The target is a lipid A biosynthesis lauroyl acyltransferase from Actinomycetes, possibly just one domain of it. Its site combines a helical region near the C-terminus with nearby strands and loops.

Target sequence: MRNLEFLWKDATSGGGGCPALYKTEGGYVVQGIKLDDETRAQLRQLADNEDGVFVPANVLDRLREMG

The starting binder is an antibody Fv, numbered sequentially along each chain: VH: QVQLVQSGAEVKKPGASVKVSCKASGYTFTDYFMHWVRQAPGQGLEWMGYINPKYGYTEYNQKFKDRVTMTRDTSTSTVYMELSSLRSEDTAVYYCARLSAGPLAGAYWGQGTLVTVSS VL: DVVMTQSPLSLPVTLGQPASISCRSSQSLELLPGVYLLHWFQQRPGQSPRRLIYKASNRDSGVPDRFSGSGSGTDFTLKISRVEAEDVGVYYCSQNLHEPITFGGGTKVEIK

Predicted structure:
Amino acid sequence: MRNLEFLWKDATSGGGGCPALYKTEGGYVVQGIKLDDETRAQLRQLADNEDGVFVPANVLDRLREMG
Amino acid sequence: QVQLVQSGAEVKKPGASVKVSCKASGYTFTDYFMHWVRQAPGQGLEWMGYINPKYGYTEYNQKFKDRVTMTRDTSTSTVYMELSSLRSEDTAVYYCARLSAGPLAGAYWGQGTLVTVSS
Amino acid sequence: DVVMTQSPLSLPVTLGQPASISCRSSQSLELLPGVYLLHWFQQRPGQSPRRLIYKASNRDSGVPDRFSGSGSGTDFTLKISRVEAEDVGVYYCSQNLHEPITFGGGTKVEIK
């Protein structure tokens, strides 16, 4: 089990259930929108225990602003 | 060589709106957020929000959320901040600022725009 | 909102002597172990602010080495090892980990 600390979310989403970023020991957890089949099919070498998500750019671009 | 040049001072009556511009030069405009920070006379600094100029995405301080709008024009490398329903408490110098903290990034502030709200 | 509390509010100093400014935040400013999103700005009379220190301890380009930042968690300090006449102004700490971005109330440095 990973313990999550909320960092920020996509403010344009409003309400709950928005794409968001969390920190945890050793990394980050990304809460995003599930991909459609056509987009998911473009992922490289997806393992059985892997998946992809979409997040609006500002969820991750804010990390770039922090250096 | 990075420059942020703001529009000139404004005098407004209560209830009006003001739109301040900030023209950026000397860097890739769409690579950095642009923040707006204000300073009332004799007071400290207050963050109003930012815009990501690449996508037009904005985040506002909740205090101003219903009255502030930030936009940009990528063809002129210019951001705009519009504050509506002005009150005397909105009298301040308004700054645009690039505040990213990367190894090669600096912080740059516009010269400030005085907005005076009086009856 | 994260409250940033600076002390002292006014700091009269003698030229050539050290100065020290404290900033405390109401919440931790740690993004990652050892990484604190706490920044220091200088505003000289009649001028726009200028960043001196970013991420607690890193001097910005062109900032003299008499300025240094330190601290962790919620407690941070800006030091000027030998105050010069050009250092007169108001100094602000700022955090950008938590929204809204907030600033300290300022510390006015004056030559006595």
């Amino acid at each position: 089990m990973r313990n999550l600390e909320f960092l920020w979310k996509d403010a344009t989403s409003g309400g709950g259930g928005c794409p968001a970023l969390y920190k945890t020991e050793g990394g980050y957890v990304v809460q995003g929108i599930k991909l459609d089949d056509e987009t998911r099919a473009q992922l490289r070498q997806l393992a059985d225990n892997e998946d992809g998500v979409f997040v609006p750019a500002n969820v991750l671009d804010r990390l770039r602003e922090m250096g | 060589q990075v420059q942020l040049v703001q529009s000139g001072a404004e005098v407004k009556k209560p209830g009006a709106s003001v739109k301040v511009s900030c023209k950026a030069s000397g860097y890739t405009f769409t690579d950095y957020f642009m923040h707006w920070v204000r300073q009332a006379p004799g007071q400290g600094l207050e963050w109003m929000g930012y815009i990501n100029p690449k996508y037009g995405y904005t985040e506002y301080n909740q205090k101003f959320k219903d009255r502030v709008t930030m936009t940009r024009d990528t063809s002129t490398s210019t951001v705009y901040m519009e504050l509506s329903s002005l009150r005397s408490e909105d009298t301040a110098v308004y700054y645009c600022a690039r505040l990213s903290a990367g190894p090669l990034a600096g912080a740059y502030w516009g010269q400030g725009t005085l907005v005076t709200v009086s009856s | 909102d994260v409250v940033m509390t600076q002390s002292p509010l006014s700091l009269p100093v003698t030229l050539g002597q050290p100065a020290s400014i404290s900033c405390r935040s109401s919440q931790s400013l740690e993004l990652l172990p050892g990484v604190y999103l706490l920044h220091w700005f200088q505003q000289r009379p009649g001028q726009s602010p200028r960043r001196l220190i970013y991420k607690a301890s890193n001097r910005d380009s062109g900032v003299p080495d008499r300025f240094s930042g330190s601290g962790s968690g919620t407690d941070f300090t800006l030091k000027i090892s030998r105050v010069e006449a050009e250092d007169v102004g108001v100094y602000y700490c700022s955090q950008n980990l938590h929204e809204p971005i907030t600033f300290g109330g300022g510390t006015k440095v004056e030559i006595k």

All structures and binding outcomes here come from computation, not experiment. Each mutant is made from and compared with the template, the best design so far. The first template has no reliable pose.

## Mutant 1

Problem: Identify the predicted impact on binding of heavy-chain Phe33→Ser/light-chain Leu97→Tyr. Neither original residue has known contacts.

Solution: Predicted binding decreases. The pose stays uncertain, so contacts cannot explain why.

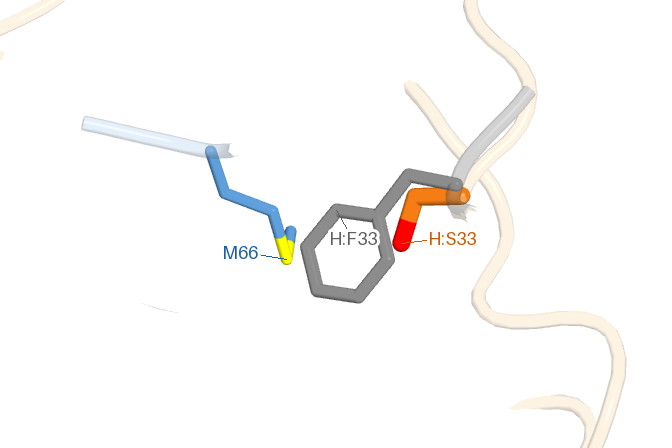
Heavy-chain Phe33→Ser near target Met66, with the old binder overlaid on the new pose (old side chain gray, new orange, target blue). Here and below, any dashes link polar atoms that lie close in one sampled model; the description keeps to bonds found in a majority of the models.

## Mutant 2

Problem: Is heavy-chain Tyr57→Lys/light-chain Lys55→Ile predicted to bind worse than the template? Neither position has an established partner.

Solution: Yes, worse. Again there is no dependable pose to interpret.

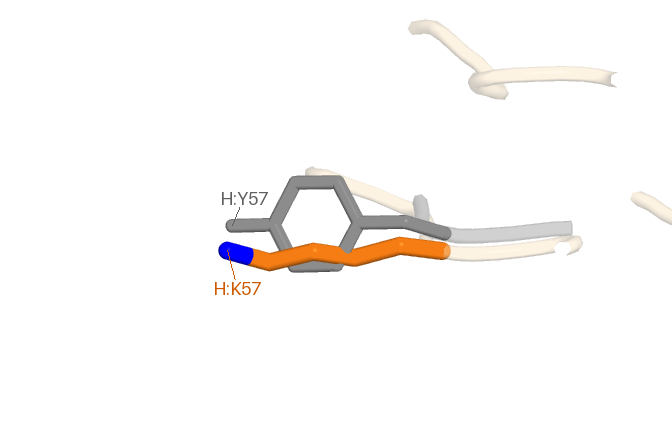
Heavy-chain Tyr57→Lys, with the old binder overlaid on the new pose and no target residue close enough to draw.

## Mutant 3

Problem: Can I order heavy-chain Tyr32→Phe/heavy-chain Gly102→Arg/light-chain Glu99→Leu without expecting to lose binding? The original contacts are unknown.

Solution: Yes, predicted binding improves greatly, and this becomes the template. A pose emerges in which heavy-chain Arg102 salt-bridges target Glu65, hydrogen-bonds to the Arg64 backbone and lies against Arg64 and Gly67, despite Arg64's like charge. Light-chain Leu99 rests on target Arg62, while heavy-chain Phe32 grazes target Glu65. The arginine plausibly anchors the pose, but its effect is not isolated.

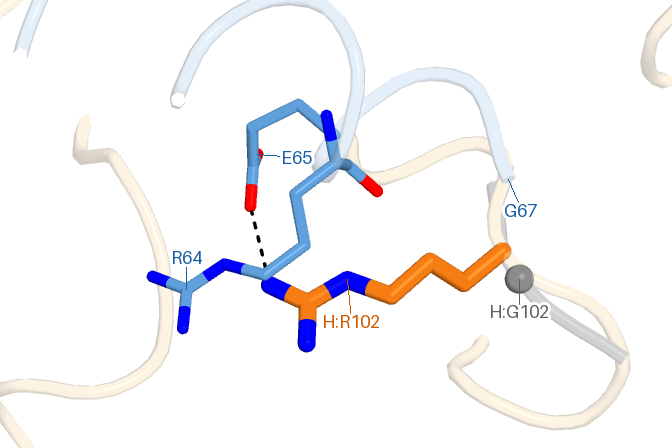
Heavy-chain Gly102→Arg with target Arg64, Glu65 and Gly67.

## Mutant 4

Problem: What would you anticipate from heavy-chain Thr58→Pro/Glu59→Asp? Both originals graze target Ala11, and the threonine also brushes target Asn58.

Solution: A predicted improvement, so both are kept. Heavy-chain Asp59 settles against target Ala11, while Pro58 only skims target Asn58. Heavy-chain Tyr57 trades packing on that asparagine for a backbone hydrogen bond, and heavy-chain Phe33 and Ser100 gain hydrogen bonds to target Glu65. The pair may subtly reseat the loop.

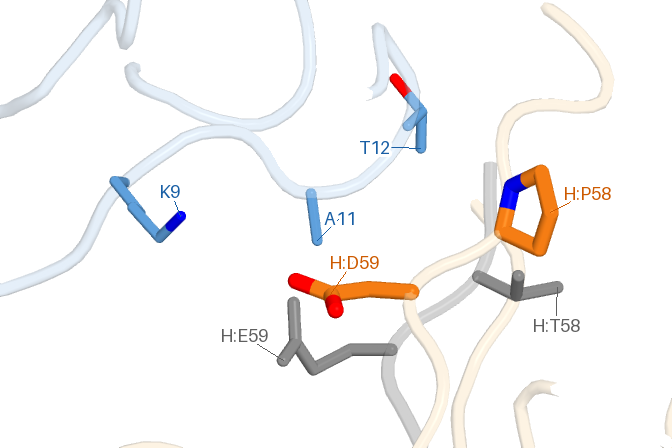
Heavy-chain Thr58→Pro/Glu59→Asp with target Lys9, Ala11 and Thr12.

## Mutant 5

Problem: My budget covers only predicted improvements. Does heavy-chain Phe33→Leu/light-chain Leu32→Tyr/light-chain Leu97→Phe qualify? Phe33 covers target Asp61, Arg62 and Glu65, Leu32 grazes target Lys23 and Tyr28, and Leu97's backbone bonds to target Arg62.

Solution: It doesn't; predicted binding falls sharply. Light-chain Phe97 reaches target Leu7 and Trp8, and Tyr32 adds nothing. Heavy-chain Leu33 loses target Arg62 and a backbone bond to Glu65, suggesting that the broad ring fits better, though the blame may be shared.

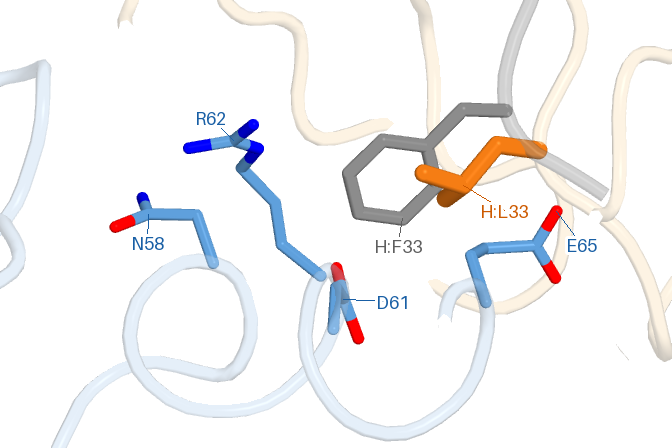
Heavy-chain Phe33→Leu with target Asn58, Asp61, Arg62 and Glu65.

## Mutant 6

Problem: Identify the predicted impact of heavy-chain Tyr50→Ser/light-chain Leu32→Pro. The tyrosine brushes target Asn58 and Arg62, and the leucine target Lys23 and Tyr28.

Solution: Predicted binding decreases steeply. Neither new residue holds a steady contact, and heavy-chain Tyr57 and Ser100 lose hydrogen bonds. Either original may help shape its loop.

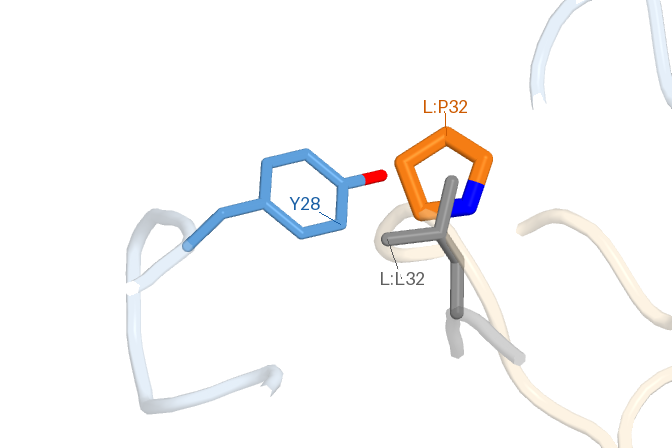
Light-chain Leu32→Pro with target Tyr28.

## Mutant 7

Problem: Is light-chain Leu32→Arg predicted to bind worse than the template? The leucine only skims target Lys23 and Tyr28.

Solution: No, it's better, and becomes the template. The arginine hydrogen-bonds to the backbone of target Gly67, and light-chain Leu31 gains contact with target Met66. A long, positive hydrogen-bond donor probably suits the target's exposed chain end.

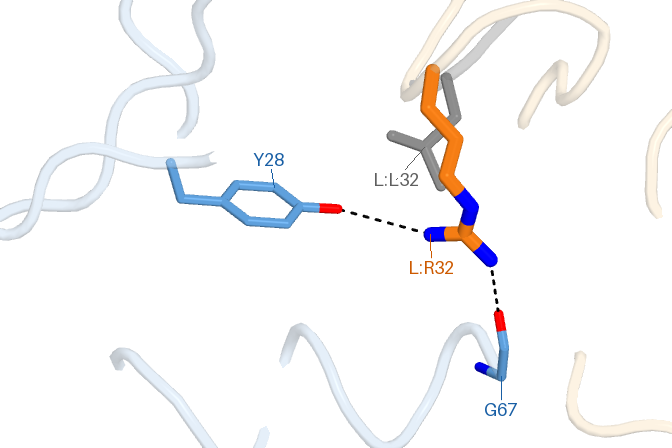
Light-chain Leu32→Arg with target Tyr28 and Gly67.

## Mutant 8

Problem: Can I order heavy-chain Ser100→His/light-chain Leu97→Phe without expecting weaker binding? The serine bonds to target Glu65's backbone, and the leucine's backbone to target Arg62.

Solution: No, predicted binding drops heavily. The histidine bonds to target Arg64 and Glu65 and the phenylalanine touches target Leu7, but heavy-chain Arg102 loses its salt bridge. The bulkier histidine may compete for that glutamate, though it is not tested alone.

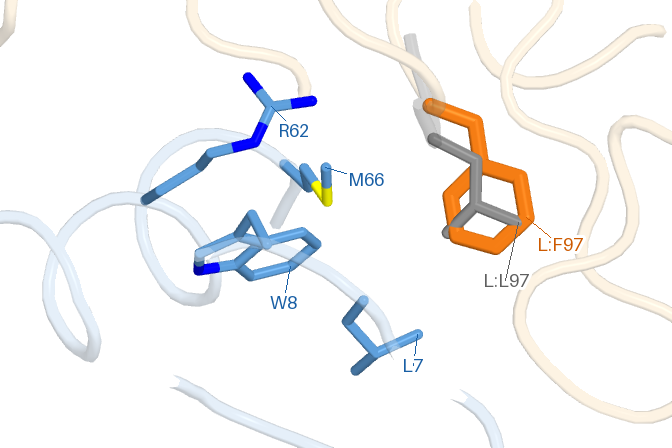
Light-chain Leu97→Phe with target Leu7, Trp8, Arg62 and Met66.

## Mutant 9

Problem: What would you anticipate from light-chain Leu31→Met/Asn96→Leu/Leu99→Thr? Leu31 nestles against target Leu7, Leu63 and Met66. Asn96 hydrogen-bonds to target Arg62 through both backbone and side chain, and Leu99 leans on that arginine.

Solution: A large predicted decline. The methionine misses target Leu7, and the other two replacements hardly reach target Arg62. The loosened hold on that arginine likely contributes.

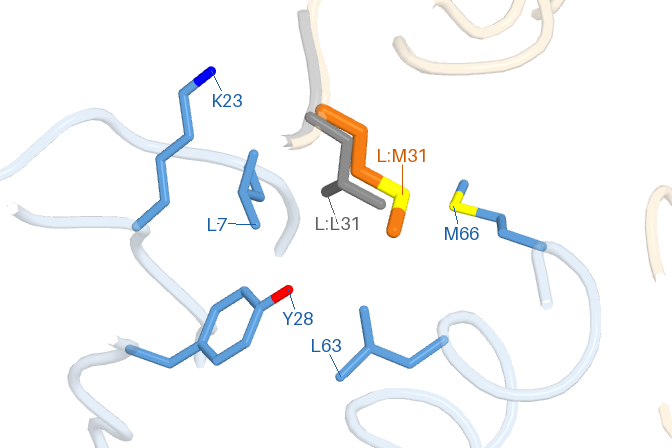
Light-chain Leu31→Met with target Leu7, Lys23, Tyr28, Leu63 and Met66.

## Mutant 10

Problem: I can fund only predicted gains. Does light-chain Leu31→Phe qualify? The leucine contacts target Leu7, Leu63 and Met66.

Solution: It doesn't; predicted binding goes down. The phenylalanine keeps those partners, adding target Trp8 and a backbone bond to target Lys23. The contacts don't explain the loss, but a ring may fit this hydrophobic patch less comfortably.

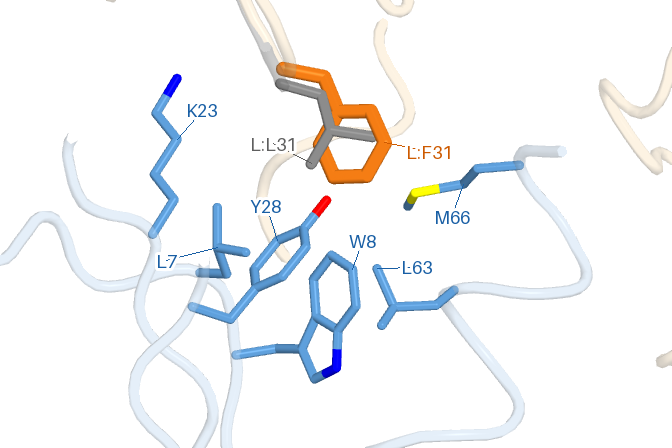
Light-chain Leu31→Phe with target Leu7, Trp8, Lys23, Tyr28, Leu63 and Met66.

## Mutant 11

Problem: Identify the predicted impact of heavy-chain Tyr50→Glu. The tyrosine lightly touches target Asn58 and Arg62.

Solution: Predicted binding decreases. The glutamate salt-bridges target Arg62, but light-chain Asn96 and Leu97 each lose a hydrogen bond to it. The new charge may draw the arginine away from better partners.

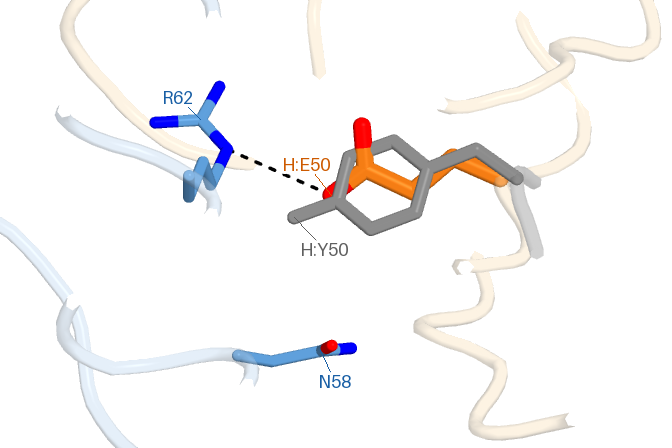
Heavy-chain Tyr50→Glu with target Asn58 and Arg62.

## Mutant 12

Problem: Is heavy-chain Asn52→Arg/Pro58→Asn predicted to bind worse than the template? Asn52 hydrogen-bonds to target Asn58 and Asp61, and the proline grazes target Ala11 and Asn58.

Solution: Yes, far worse. Heavy-chain Arg52 salt-bridges target Asp61 but loses both original hydrogen bonds and approaches positive target Arg64. The new asparagine merely brushes target Ala11. Charge repulsion or a looser loop could be responsible.

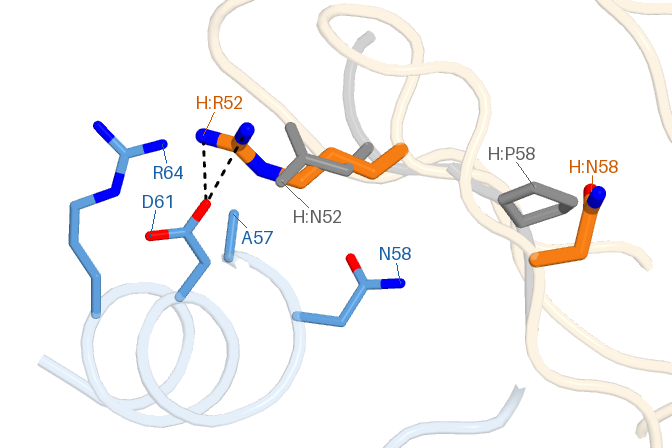
Heavy-chain Asn52→Arg/Pro58→Asn with target Ala57, Asn58, Asp61 and Arg64.

## Mutant 13

Problem: Can I order heavy-chain Phe32→Tyr/light-chain Asn96→Val without expecting a loss? The phenylalanine skims target Glu65, and the asparagine bonds to target Arg62.

Solution: No, predicted binding drops. The restored tyrosine makes the same faint contact, while valine keeps only the backbone bond. The missing side-chain hydrogen bond is the likelier cause.

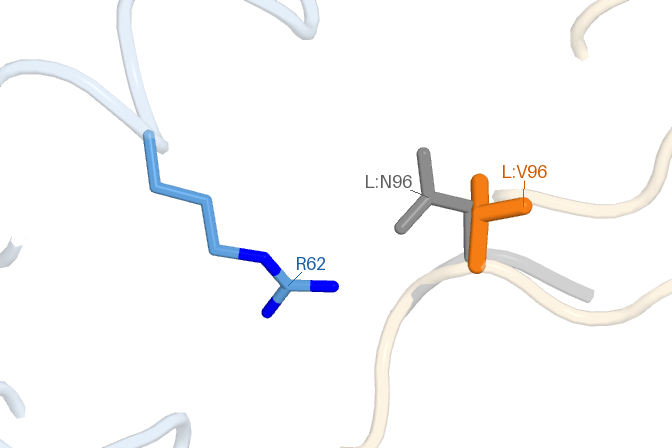
Light-chain Asn96→Val with target Arg62.

## Mutant 14

Problem: What would you anticipate from heavy-chain Arg102→Phe/light-chain Leu37→Ala/light-chain Leu97→Phe? Arg102 engages target Arg64, Glu65 and Gly67, Leu37 rests on target Met66, and Leu97's backbone bonds to target Arg62.

Solution: A severe predicted decline, with no reliable pose left. Phenylalanine cannot form a salt bridge and alanine offers little packing, so both may matter, but no replacement is isolated.

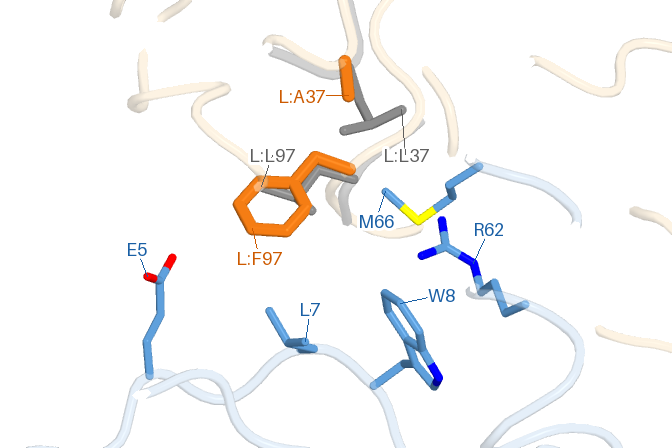
Light-chain Leu37→Ala/Leu97→Phe with target Glu5, Leu7, Trp8, Arg62 and Met66.

## Mutant 15

Problem: Only predicted improvements fit my budget. Does heavy-chain Asp31→Leu/light-chain Leu31→Trp qualify? The aspartate grazes target Arg64 and Glu65, and the leucine contacts target Leu7, Leu63 and Met66.

Solution: It doesn't; predicted binding falls a long way. The new leucine's backbone bonds to target Arg64 and the tryptophan adds target Trp8 and Lys23, yet heavy-chain Arg102 loses its salt bridge. Either replacement may shift the binder's seating.

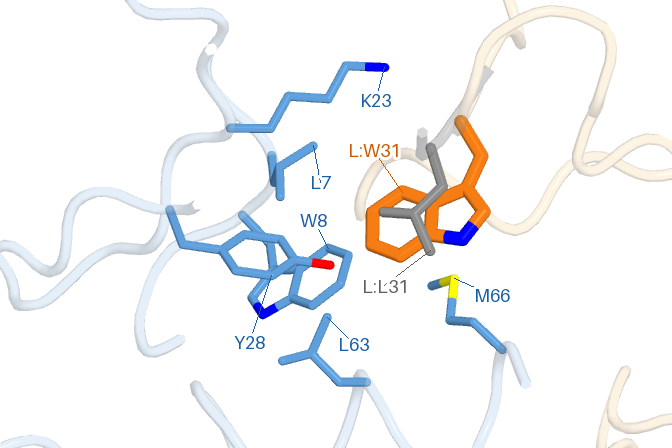
Light-chain Leu31→Trp with target Leu7, Trp8, Lys23, Tyr28, Leu63 and Met66.

## Mutant 16

Problem: Identify the predicted impact of light-chain Leu31→Phe/Asn96→Gly. The leucine occupies the target's hydrophobic patch, and the asparagine holds target Arg62.

Solution: Predicted binding decreases. The ring again reaches target Trp8, and glycine retains only the backbone bond to target Arg62. Since the phenylalanine alone is also unfavorable, glycine's share is unclear.

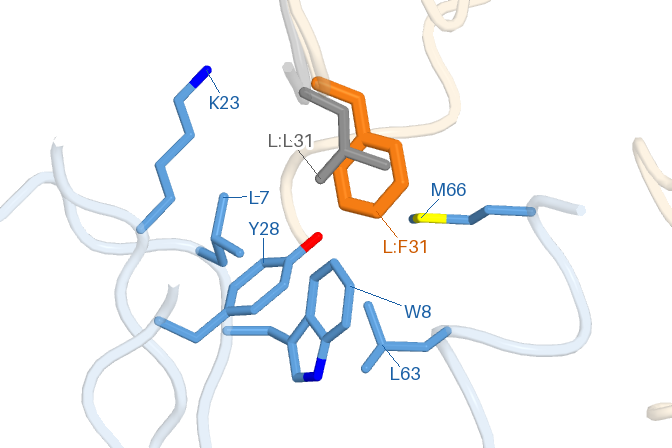
Light-chain Leu31→Phe with target Leu7, Trp8, Lys23, Tyr28, Leu63 and Met66.

## Mutant 17

Problem: Is heavy-chain Phe33→Glu predicted to bind worse than the template? The ring covers target Asp61, Arg62 and Glu65.

Solution: Yes, much worse. The glutamate salt-bridges target Arg62 but sits near negative Glu65, and heavy-chain Asn52 and Tyr57 lose their bonds to target Asn58. A broad, neutral side chain apparently suits this surface of mixed charge.

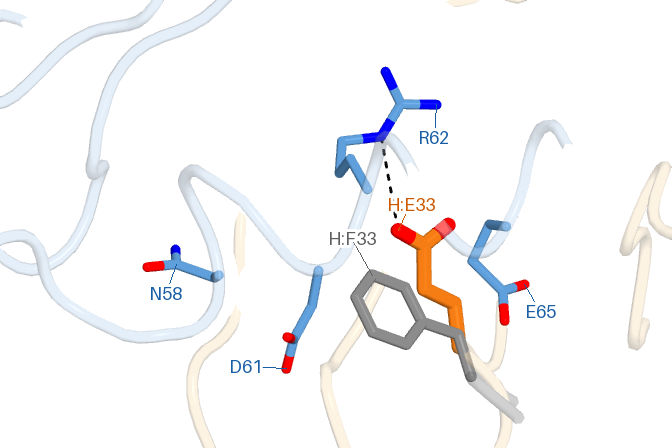
Heavy-chain Phe33→Glu with target Asn58, Asp61, Arg62 and Glu65.

## The best design

Mutant 7 is the overall best, with far better predicted binding than the start and a moderately confident interface. It carries heavy-chain Tyr32→Phe/Thr58→Pro/Glu59→Asp/Gly102→Arg and light-chain Leu32→Arg/Glu99→Leu.

Final sequence: VH: QVQLVQSGAEVKKPGASVKVSCKASGYTFTDFFMHWVRQAPGQGLEWMGYINPKYGYPDYNQKFKDRVTMTRDTSTSTVYMELSSLRSEDTAVYYCARLSARPLAGAYWGQGTLVTVSS VL: DVVMTQSPLSLPVTLGQPASISCRSSQSLELRPGVYLLHWFQQRPGQSPRRLIYKASNRDSGVPDRFSGSGSGTDFTLKISRVEAEDVGVYYCSQNLHLPITFGGGTKVEIK

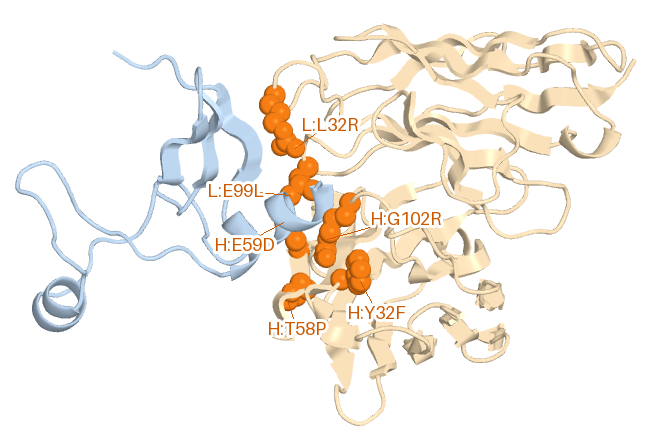
The final complex, with the target pale blue, the binder pale orange and changed side chains as orange spheres.

## What the target wants

The predictions favor arginines at heavy-chain 102 and light-chain 32 to hold the target's end, from Arg64 to Gly67, with small heavy-chain Ser100 bonding to target Glu65's backbone. Along the helix, they favor an aromatic ring at heavy-chain 33 and a short amide at heavy-chain 52, with Pro58 and Asp59 nearby. Target Arg62 appears best served by hydrogen bonds from light-chain Asn96 and the Leu97 backbone, plus packing from Leu99. Light-chain leucines at 31 and 37 suit the hydrophobic surface around target Met66.

The predictions disfavor glutamate at heavy-chain 33 or 50, even with a salt bridge to target Arg62, and rings at light-chain 31, even with extra contacts. Aromatics at light-chain 97 also accompany predicted losses, though only in combination with other replacements.